A tryptophan on a β-strand is the most distinctive residue of this site on pyrimidine/purine nucleoside phosphorylase from Anaeromyxobacter sp. All structures and binding outcomes below were computed rather than measured, and may be mistaken.

Target sequence: MNDRPRPCSNPAMLKHNTYFEGGVQSVGFERNGRRHTVGVVDAGEFHFATDAAERMTVVSGELWAKLPGEAAFRPFASGTVFEVPAKSGFEVKALAPAAYLCEFL

Starting antibody Fv: VH: QVQLVQSGAEVKKPGASVKVSCKASGYTFTDYFINWVRQAPGQGLEWMGDIFPETDYKQYDKKFQGRVTMTRDTSISTAYMELSRLRSDDTAVYYCARFGLSMVGSRNKQVWGQGTTVTVSS VL: DIQMTQSPSFLSASVGDRVTITCRASQGISGFLAWYQQKPEKAPKRLIYAASYLASGVPSRFSGSGSGTEFTLTISSLQPEDFATYYCQQLLSTPYTFGQGTKLEIK

Here is the predicted structure of the unmutated complex.
């Protein structure tokens, strides 16, 4: 299963994405020519590969992420941001559901 | 329904390699980390590493770095752990496990394989 | 690496006793901790996940508490089938280290 959302073929139509047997769910949209998803990570651990660079903003709750080149997980509380390079990846863990905004750069 | 079935017991001489298989069923194999844990006779549990089958992303305990290789074949939902240059202190039961995540919910169900005994003796 | 230290290493108790096992992490792990029971010749069985949540099918006499660096497993009324070795494991950062174990014997 590819864990990246596919682009919407109709820009006015919201696209629902489900990954990891429902452990991550998102709705995708385009704004000012840039793809976005708003999603929820359930309690769990996940590995995401990136094609485009991504900016992740935690909207509600807390995510722990291990970013490329870092040795340890760091907590990202609501209102904090992290970025992941193109053609890379990152690990995410959550003890409870957390919401995020992902911008594809 | 979620099940991990491991390959059978192995007897090896020092310096050899062993490759243990772990076949998954009852869930989407590529969506979950597979962890490898070993236990020497009379000893505690020792985490060796994990693999994320979708991306082939791997993490090893530095104790085994250079001797362990974790792989998978997604077409048959099977993970593998190979340990090379075996020593007598590698004698242990080797487990594969889908820890799930230490998290709430049905997706977080933890499953262990039955274990594979590897004996390394001259 | 995060070290997990269990206390005590060995415990002897009677049926009906309240038993407490502690686990200390060498650095903060938030709530990323699981507790396991292991009987001889068997794979470990997870009792508690995320520090305090009871795994499906585990008797309610088992409970877990703690956050950060100190965690406890409690058996409120010990039963004969609880004779086993108990492990904690941190699940925040690899290597996902286990405590050294607590062997519980029933008097």
């Amino acid at each position: 299963m590819n864990d990246r959302p596919r682009p919407c073929s109709n820009p006015a139509m919201l696209k629902h994405n489900t990954y990891f047997e429902g452990g991550v769910q998102s709705v995708g949209f385009e704004r000012n020519g840039r793809r976005h998803t708003v999603g929820v990570v359930d309690a769990g651990e996940f590995h995401f590969a990136t094609d485009a660079a991504e900016r992740m903003t935690v909207v509600s709750g807390e995510l722990w992420a291990k970013l490329p080149g870092e040795a340890a997980f760091r907590p990202f509380a609501s209102g904090t941001v992290f970025e992941v390079p193109a053609k890379s990846g990152f690990e995410v863990k959550a003890l409870a559901p957390a919401a995020y905004l992902c911008e594809f750069l | 329904q979620v099940q991990l079935v491991q390959s059978g017991a192995e007897v090896k001489k020092p310096g050899a390699s062993v490759k243990v298989s772990c076949k998954a069923s009852g869930y989407t194999f590529t969506d979950y980390f597979i962890n490898w844990v070993r236990q020497a006779p009379g000893q505690g549990l020792e985490w060796m590493g994990d693999i994320f089958p979708e991306t082939d992303y791997k993490q090893y305990d530095k104790k085994f770095q250079g001797r362990v290789t974790m792989t998978r074949d997604t077409s048959i939902s099977t993970a593998y752990m190979e340990l090379s240059r075996l020593r007598s202190d590698d004698t242990a039961v080797y487990y594969c496990a889908r820890f799930g995540l230490s998290m709430v919910g049905s997706r977080n169900k933890q499953v262990w394989g039955q274990g594979t005994t590897v004996t390394v003796s001259s | 690496d995060i070290q997990m230290t269990q206390s005590p290493s060995f415990l002897s108790a009677s049926v009906g006793d309240r038993v407490t096992i502690t686990c200390r992490a060498s650095q903060g792990i938030s709530g990323f901790l699981a507790w396991y029971q292991q009987k001889p010749e068997k794979a470990p069985k997870r009792l508690i996940y995320a520090a305090s949540y009871l795994a499906s099918g585990v008797p309610s006499r088992f409970s877990g508490s703690g956050s950060g660096t100190e965690f406890t497993l409690t058996i409120s009324s010990l039963q004969p089938e609880d004779f086993a070795t108990y492990y904690c494991q941190q699940l925040l950062s690899t290597p996902y280290t286990f405590g050294q174990g607590t062997k519980l014997e029933i008097k």

Numbering is sequential along each chain. H: and L: mark the antibody's heavy and light chains, and unprefixed residues are the target's. Initially, the light chain covered Trp64 and hydrogen-bonded to Lys93, while the heavy chain engaged Phe20, Glu21, His47 and Glu91.

## Candidate 1

H:Leu101Lys replaced a CDR-H3 leucine resting against Gly44. Relative to the starting design, predicted binding deteriorated. The lysine only grazed its surroundings, and hydrogen bonds from H:Thr28 and H:Asp31 to Glu21 were lost. Its charge probably lacked a good partner.

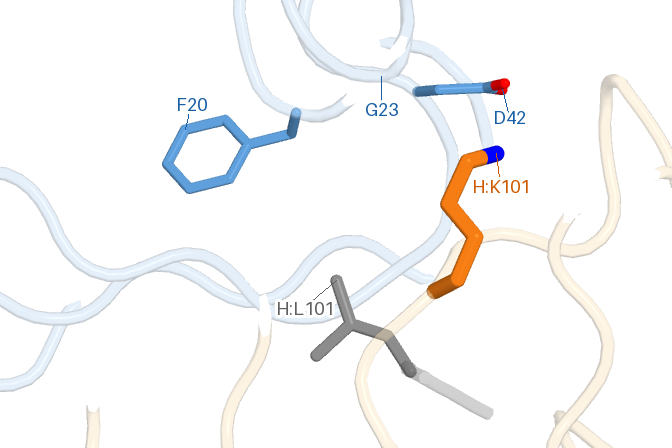
H:Leu101Lys near Phe20, Gly23 and Asp42, with the old binder overlaid on the new pose (old side chain gray, new orange, target blue). Dashes in these pictures mark polar contacts in a single prediction; the text goes by what most predictions agree on, which may be fewer bonds.

## Candidate 2

H:Phe33His/H:Glu54Trp/H:Met103Ile changed residues that respectively touched Glu45, brushed Asn2, and lay against Ala43 and Leu95. The predicted effect on binding was neutral. The histidine hydrogen-bonded to Glu91, but H:Tyr57 and H:Gln59 stopped doing so, perhaps an even exchange. The tryptophan found no stable partner, and the isoleucine made only glancing contact.

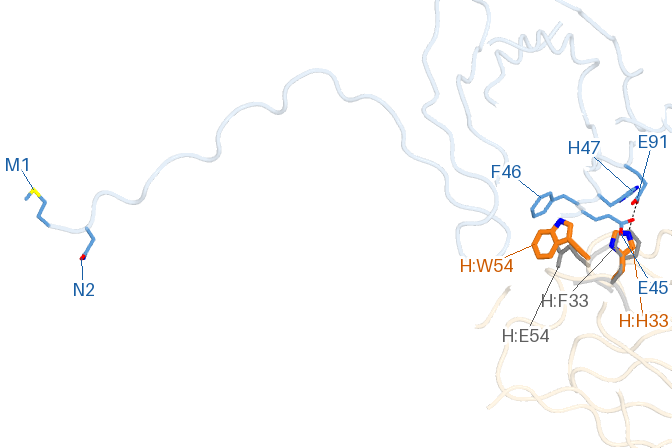
H:Phe33His/H:Glu54Trp with Asn2, Glu45, His47 and Glu91.

## Candidate 3

H:Lys109Glu reversed a CDR-H3 charge that had no lasting target contact. With it in place, modelled binding was about the same. The glutamate also stayed clear of the target, which probably explains the tolerance.

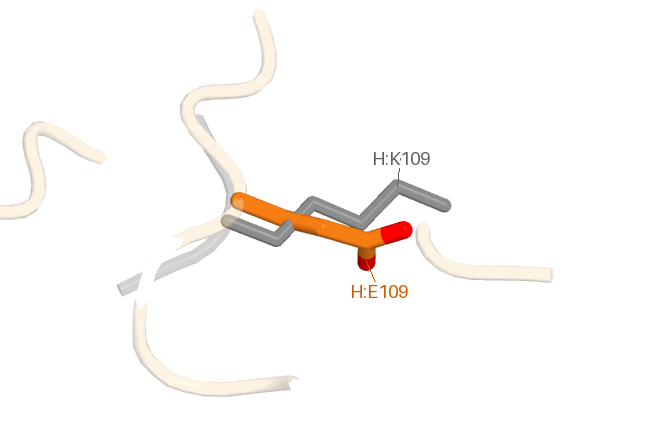
H:Lys109Glu, with no target residue close enough to draw.

## Candidate 4

H:Gln59Tyr replaced a CDR-H2 glutamine hydrogen-bonded to Lys66 and Glu91. Predicted binding persisted unchanged. The tyrosine merely brushed Lys66, but L:Thr94 gained a hydrogen bond to that lysine, possibly compensating.

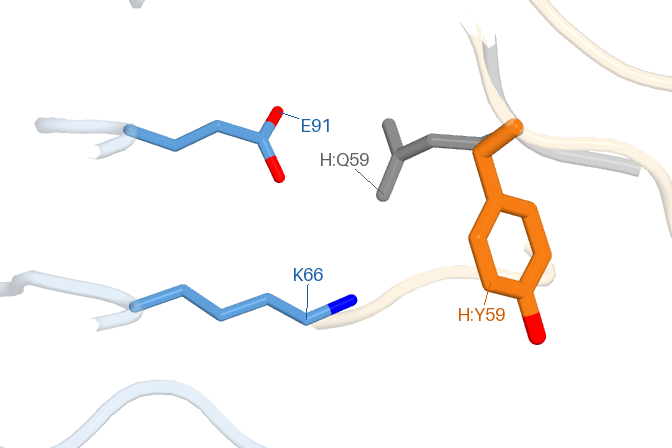
H:Gln59Tyr with Lys66 and Glu91.

## Candidate 5

H:Leu101Ala shortened the side chain lying against Gly44. The computed effect on binding was neutral. The alanine formed a backbone-to-backbone hydrogen bond with Gly44. Leucine's bulk thus seemed dispensable, suggesting that lysine had suffered from its charge or length.

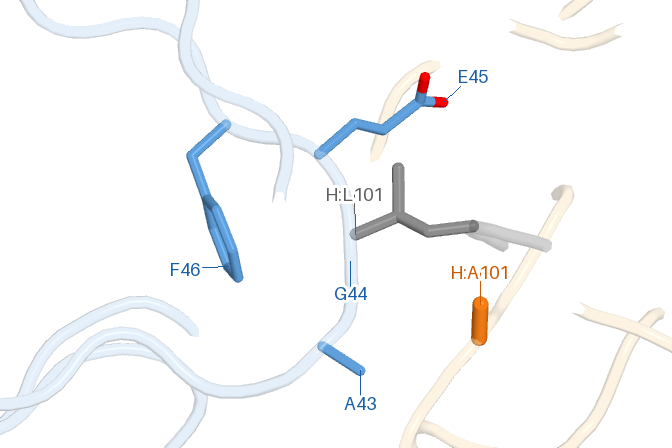
H:Leu101Ala with Ala43, Gly44, Glu45 and Phe46.

## Candidate 6

H:Ile34Met/L:Ser93Asn changed an isoleucine without stable target contact and a CDR-L3 serine that skimmed Ala72, Phe73 and Lys93. With both in place, predicted binding was far stronger, and this became the best design so far. The asparagine lay against Ala72 and hydrogen-bonded to the Phe73 backbone, while the methionine stayed off the target. The amide's longer reach probably helped, although this pairing did not separate the mutations.

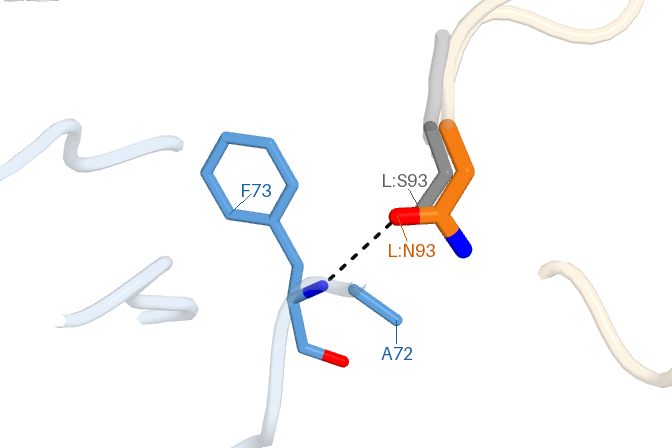
L:Ser93Asn with Ala72 and Phe73.

## Candidate 7

H:Asp31Ser replaced a CDR-H1 aspartate that touched Phe20 and hydrogen-bonded to the Glu21 backbone, close to that residue's negative charge. Relative to the best design so far, predicted binding improved, and the mutation was kept. Serine retained the Phe20 contact, and relief of charge repulsion apparently outweighed the lost hydrogen bond.

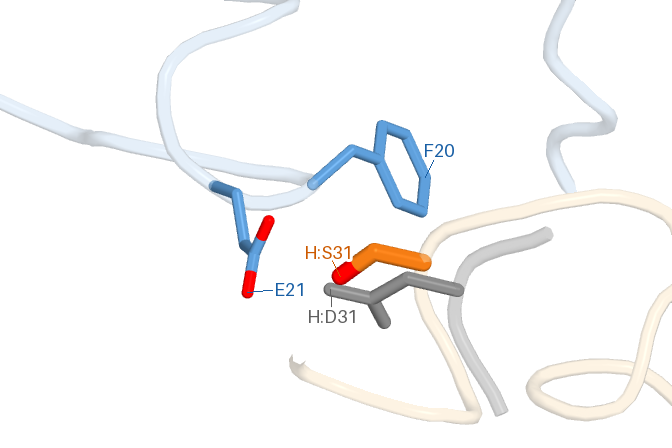
H:Asp31Ser with Phe20 and Glu21.

## Candidate 8

H:Val104Asp altered a CDR-H3 valine in marginal contact with Asp42. The predicted effect on binding was neutral. The aspartate made no persistent contact, so its charge probably remained in solvent. A new salt bridge between H:Glu54 and Arg4 brought no evident benefit.

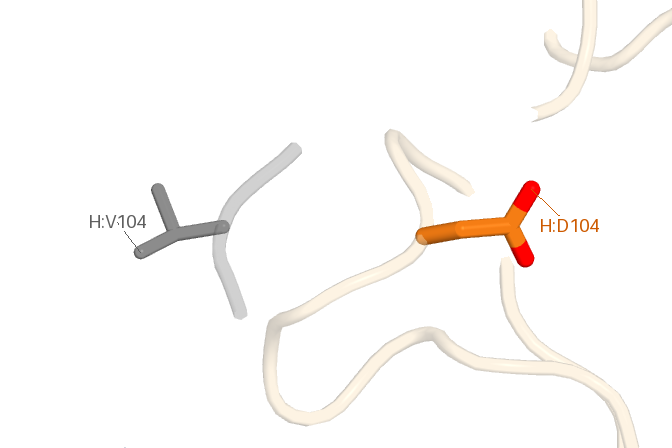
H:Val104Asp, with the old binder overlaid on the new pose and no target residue close enough to draw.

## Candidate 9

H:Glu54Ser/H:Phe99Asn/L:Ile29Val changed a glutamate against Phe20, a phenylalanine grazing Glu45 and an isoleucine without stable target contact. With these in place, modelled binding was slightly stronger, and all were carried forward. The serine only brushed Phe20, the asparagine grazed Glu45, and the valine stayed off the target. These contacts did not explain the gain.

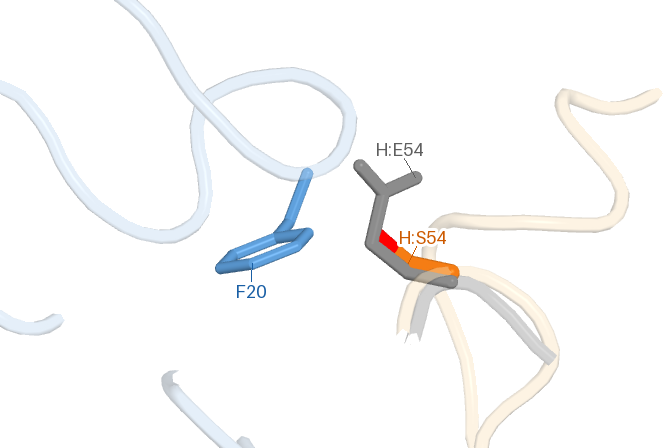
H:Glu54Ser with Phe20.

## Candidate 10

L:Gly31Ala/L:Leu92Ile replaced a glycine that scarcely reached Leu95 and a leucine that touched Trp64 and hydrogen-bonded to Lys93 through its backbone. Predicted binding was unchanged. The alanine settled against Leu95, and the isoleucine preserved the leucine's interactions, as might be expected of a similar hydrophobic residue.

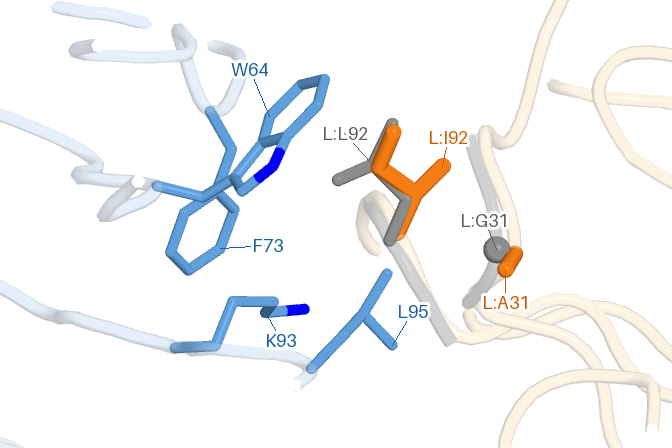
L:Gly31Ala/L:Leu92Ile with Trp64, Phe73, Lys93 and Leu95.

## Candidate 11

H:Asn99Arg/H:Arg107Leu relocated a positive charge within CDR-H3. The asparagine had grazed Glu45, while the arginine had hydrogen-bonded to the Phe20 backbone and touched Glu21, Gly23 and Phe46. The computed effect on binding was neutral. H:Arg99 formed a salt bridge with Glu45 while H:Leu107 disengaged, so gain and loss may have cancelled.

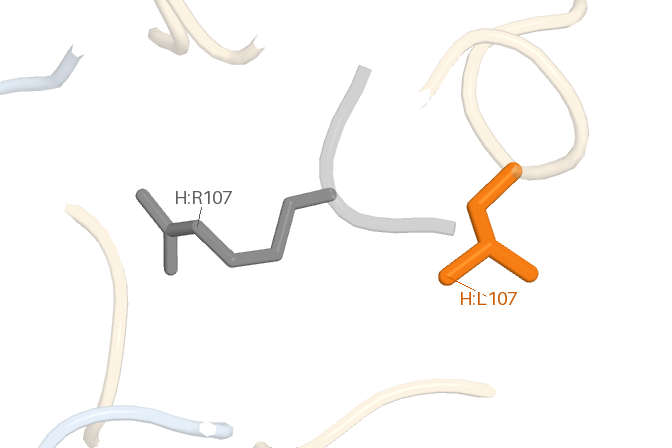
H:Arg107Leu, with the old binder overlaid on the new pose and no target residue close enough to draw.

## Candidate 12

L:Asn93Met replaced the amide that touched Ala72 and hydrogen-bonded to the Phe73 backbone. With methionine in place, predicted binding was weaker than for the best design so far. It only skimmed Ala72, and the backbone hydrogen bond from L:Leu92 to Lys93 also disappeared. The asparagine may therefore have helped position CDR-L3.

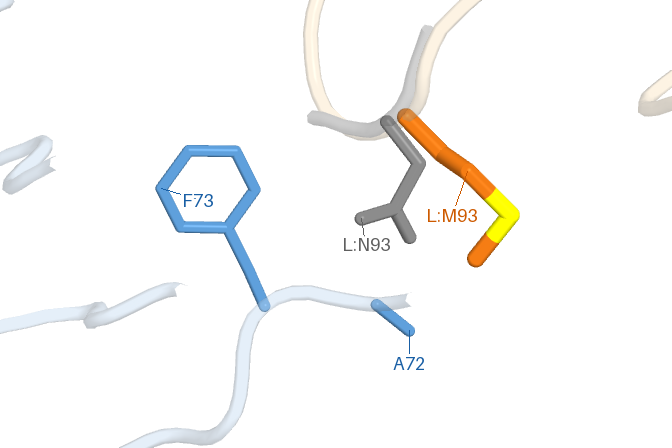
L:Asn93Met with Ala72 and Phe73.

## Candidate 13

H:Tyr32Asn/H:Gln59Asp changed a tyrosine that lay against and hydrogen-bonded to Glu21, and the glutamine bridging Lys66 and Glu91. Predicted binding deteriorated. The asparagine kept a hydrogen bond to Glu21 but lost the packing. The aspartate formed a salt bridge with Lys66 but sat near the negative Glu91. Either lost packing or repulsion could have been responsible.

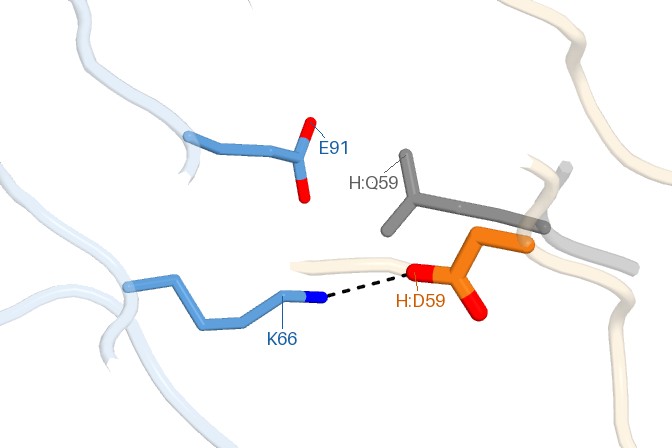
H:Gln59Asp with Lys66 and Glu91.

## Candidate 14

H:Phe33Tyr/H:Thr55Asp altered a ring touching Glu45, Phe46 and Glu91, and a threonine hydrogen-bonded to His47. The modelled effect on binding was neutral. The tyrosine hydrogen-bonded to Glu91, while the aspartate kept the His47 bond and reached Ala49. The cost of stripping water from these polar groups may have offset the gains.

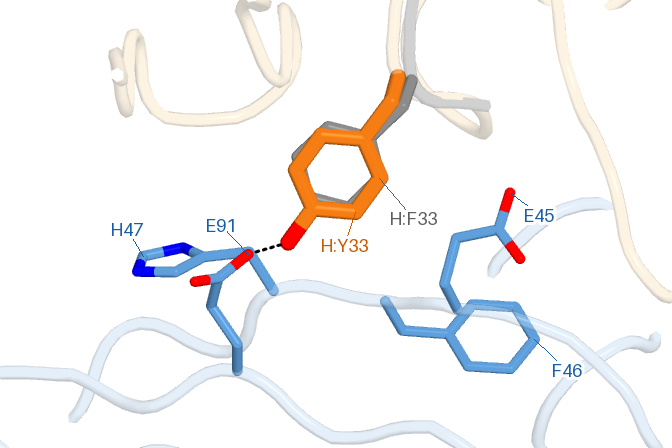
H:Phe33Tyr with Glu45, Phe46, His47 and Glu91.

## Candidate 15

H:Gln59His/L:Asn93Met replaced the glutamine bonded to Lys66 and Glu91 and the asparagine bonded to the Phe73 backbone. With both in place, predicted binding was weaker. The histidine bonded only to Glu91, and the methionine touched Ala72 without bonding to Phe73. Methionine alone had already been unfavorable, so it may account for the decline.

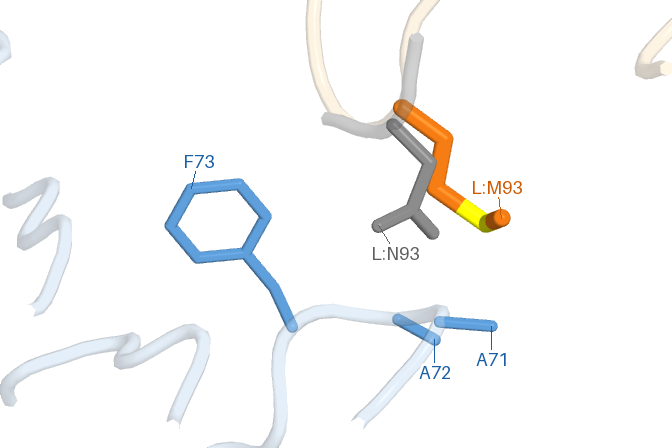
L:Asn93Met with Ala71, Ala72 and Phe73.

## Candidate 16

L:Asn93Phe put a ring where the amide had met Ala72 and the Phe73 backbone. The predicted effect on binding was unfavorable. The ring lay against both residues but could not make the hydrogen bond. L:Leu92 again lost its bond to Lys93, and L:Ser30 left Trp64. Hydrophobic contact apparently could not replace the polar anchor.

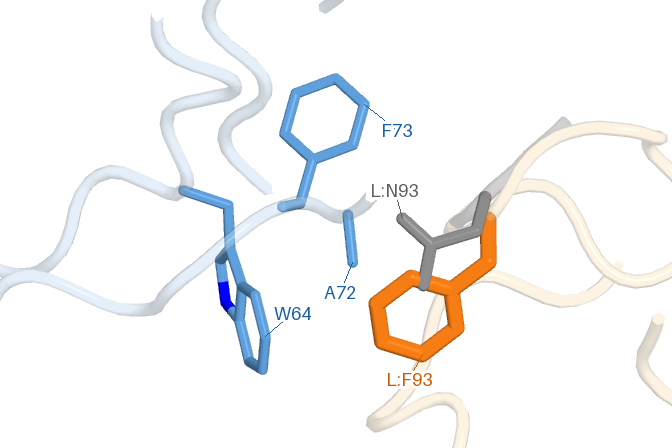
L:Asn93Phe with Trp64, Ala72 and Phe73.

## Final design

Candidate 9 was the best overall, with predicted binding far stronger than at the start. It carried H:Asp31Ser/H:Ile34Met/H:Glu54Ser/H:Phe99Asn and L:Ile29Val/L:Ser93Asn.

Final sequence: VH: QVQLVQSGAEVKKPGASVKVSCKASGYTFTSYFMNWVRQAPGQGLEWMGDIFPSTDYKQYDKKFQGRVTMTRDTSISTAYMELSRLRSDDTAVYYCARNGLSMVGSRNKQVWGQGTTVTVSS VL: DIQMTQSPSFLSASVGDRVTITCRASQGVSGFLAWYQQKPEKAPKRLIYAASYLASGVPSRFSGSGSGTEFTLTISSLQPEDFATYYCQQLLNTPYTFGQGTKLEIK

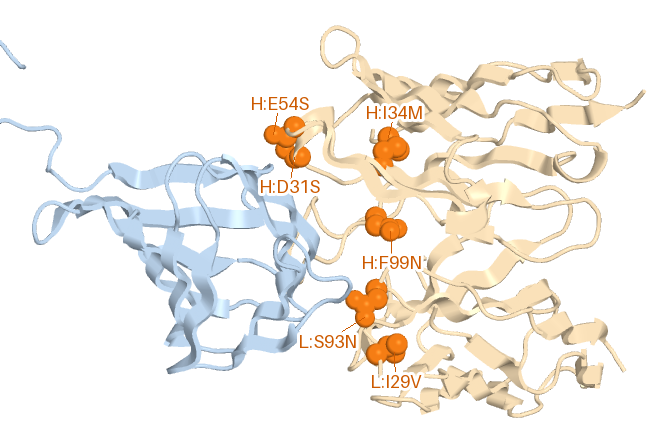
The final complex, with the target pale blue, the binder pale orange and side chains that differ from the start as orange spheres.

## What the target wants

The predictions favor asparagine at L:93, where an amide can reach the Phe73 backbone, and a small neutral residue such as serine at H:31 beside Glu21.

In the modelled interface, L:Phe32 and an aliphatic residue at L:92 covered Trp64, while the CDR-L3 backbone and L:Tyr96 held Lys93. Aromatic residues at H:33, H:52 and H:57 covered the stretch from Glu45 to His47. H:Thr28 and H:Tyr32 hydrogen-bonded to Glu21, H:Gln59 bridged Lys66 and Glu91, and H:Arg107 bonded to the Phe20 backbone. Several of these positions were never varied, so their importance is inferred from contacts.

The predictions disfavor methionine or phenylalanine at L:93, aspartate at H:31, and lysine at H:101, where leucine or alanine sufficed. They also argue against combining a shorter side chain at H:32 with an acid at H:59.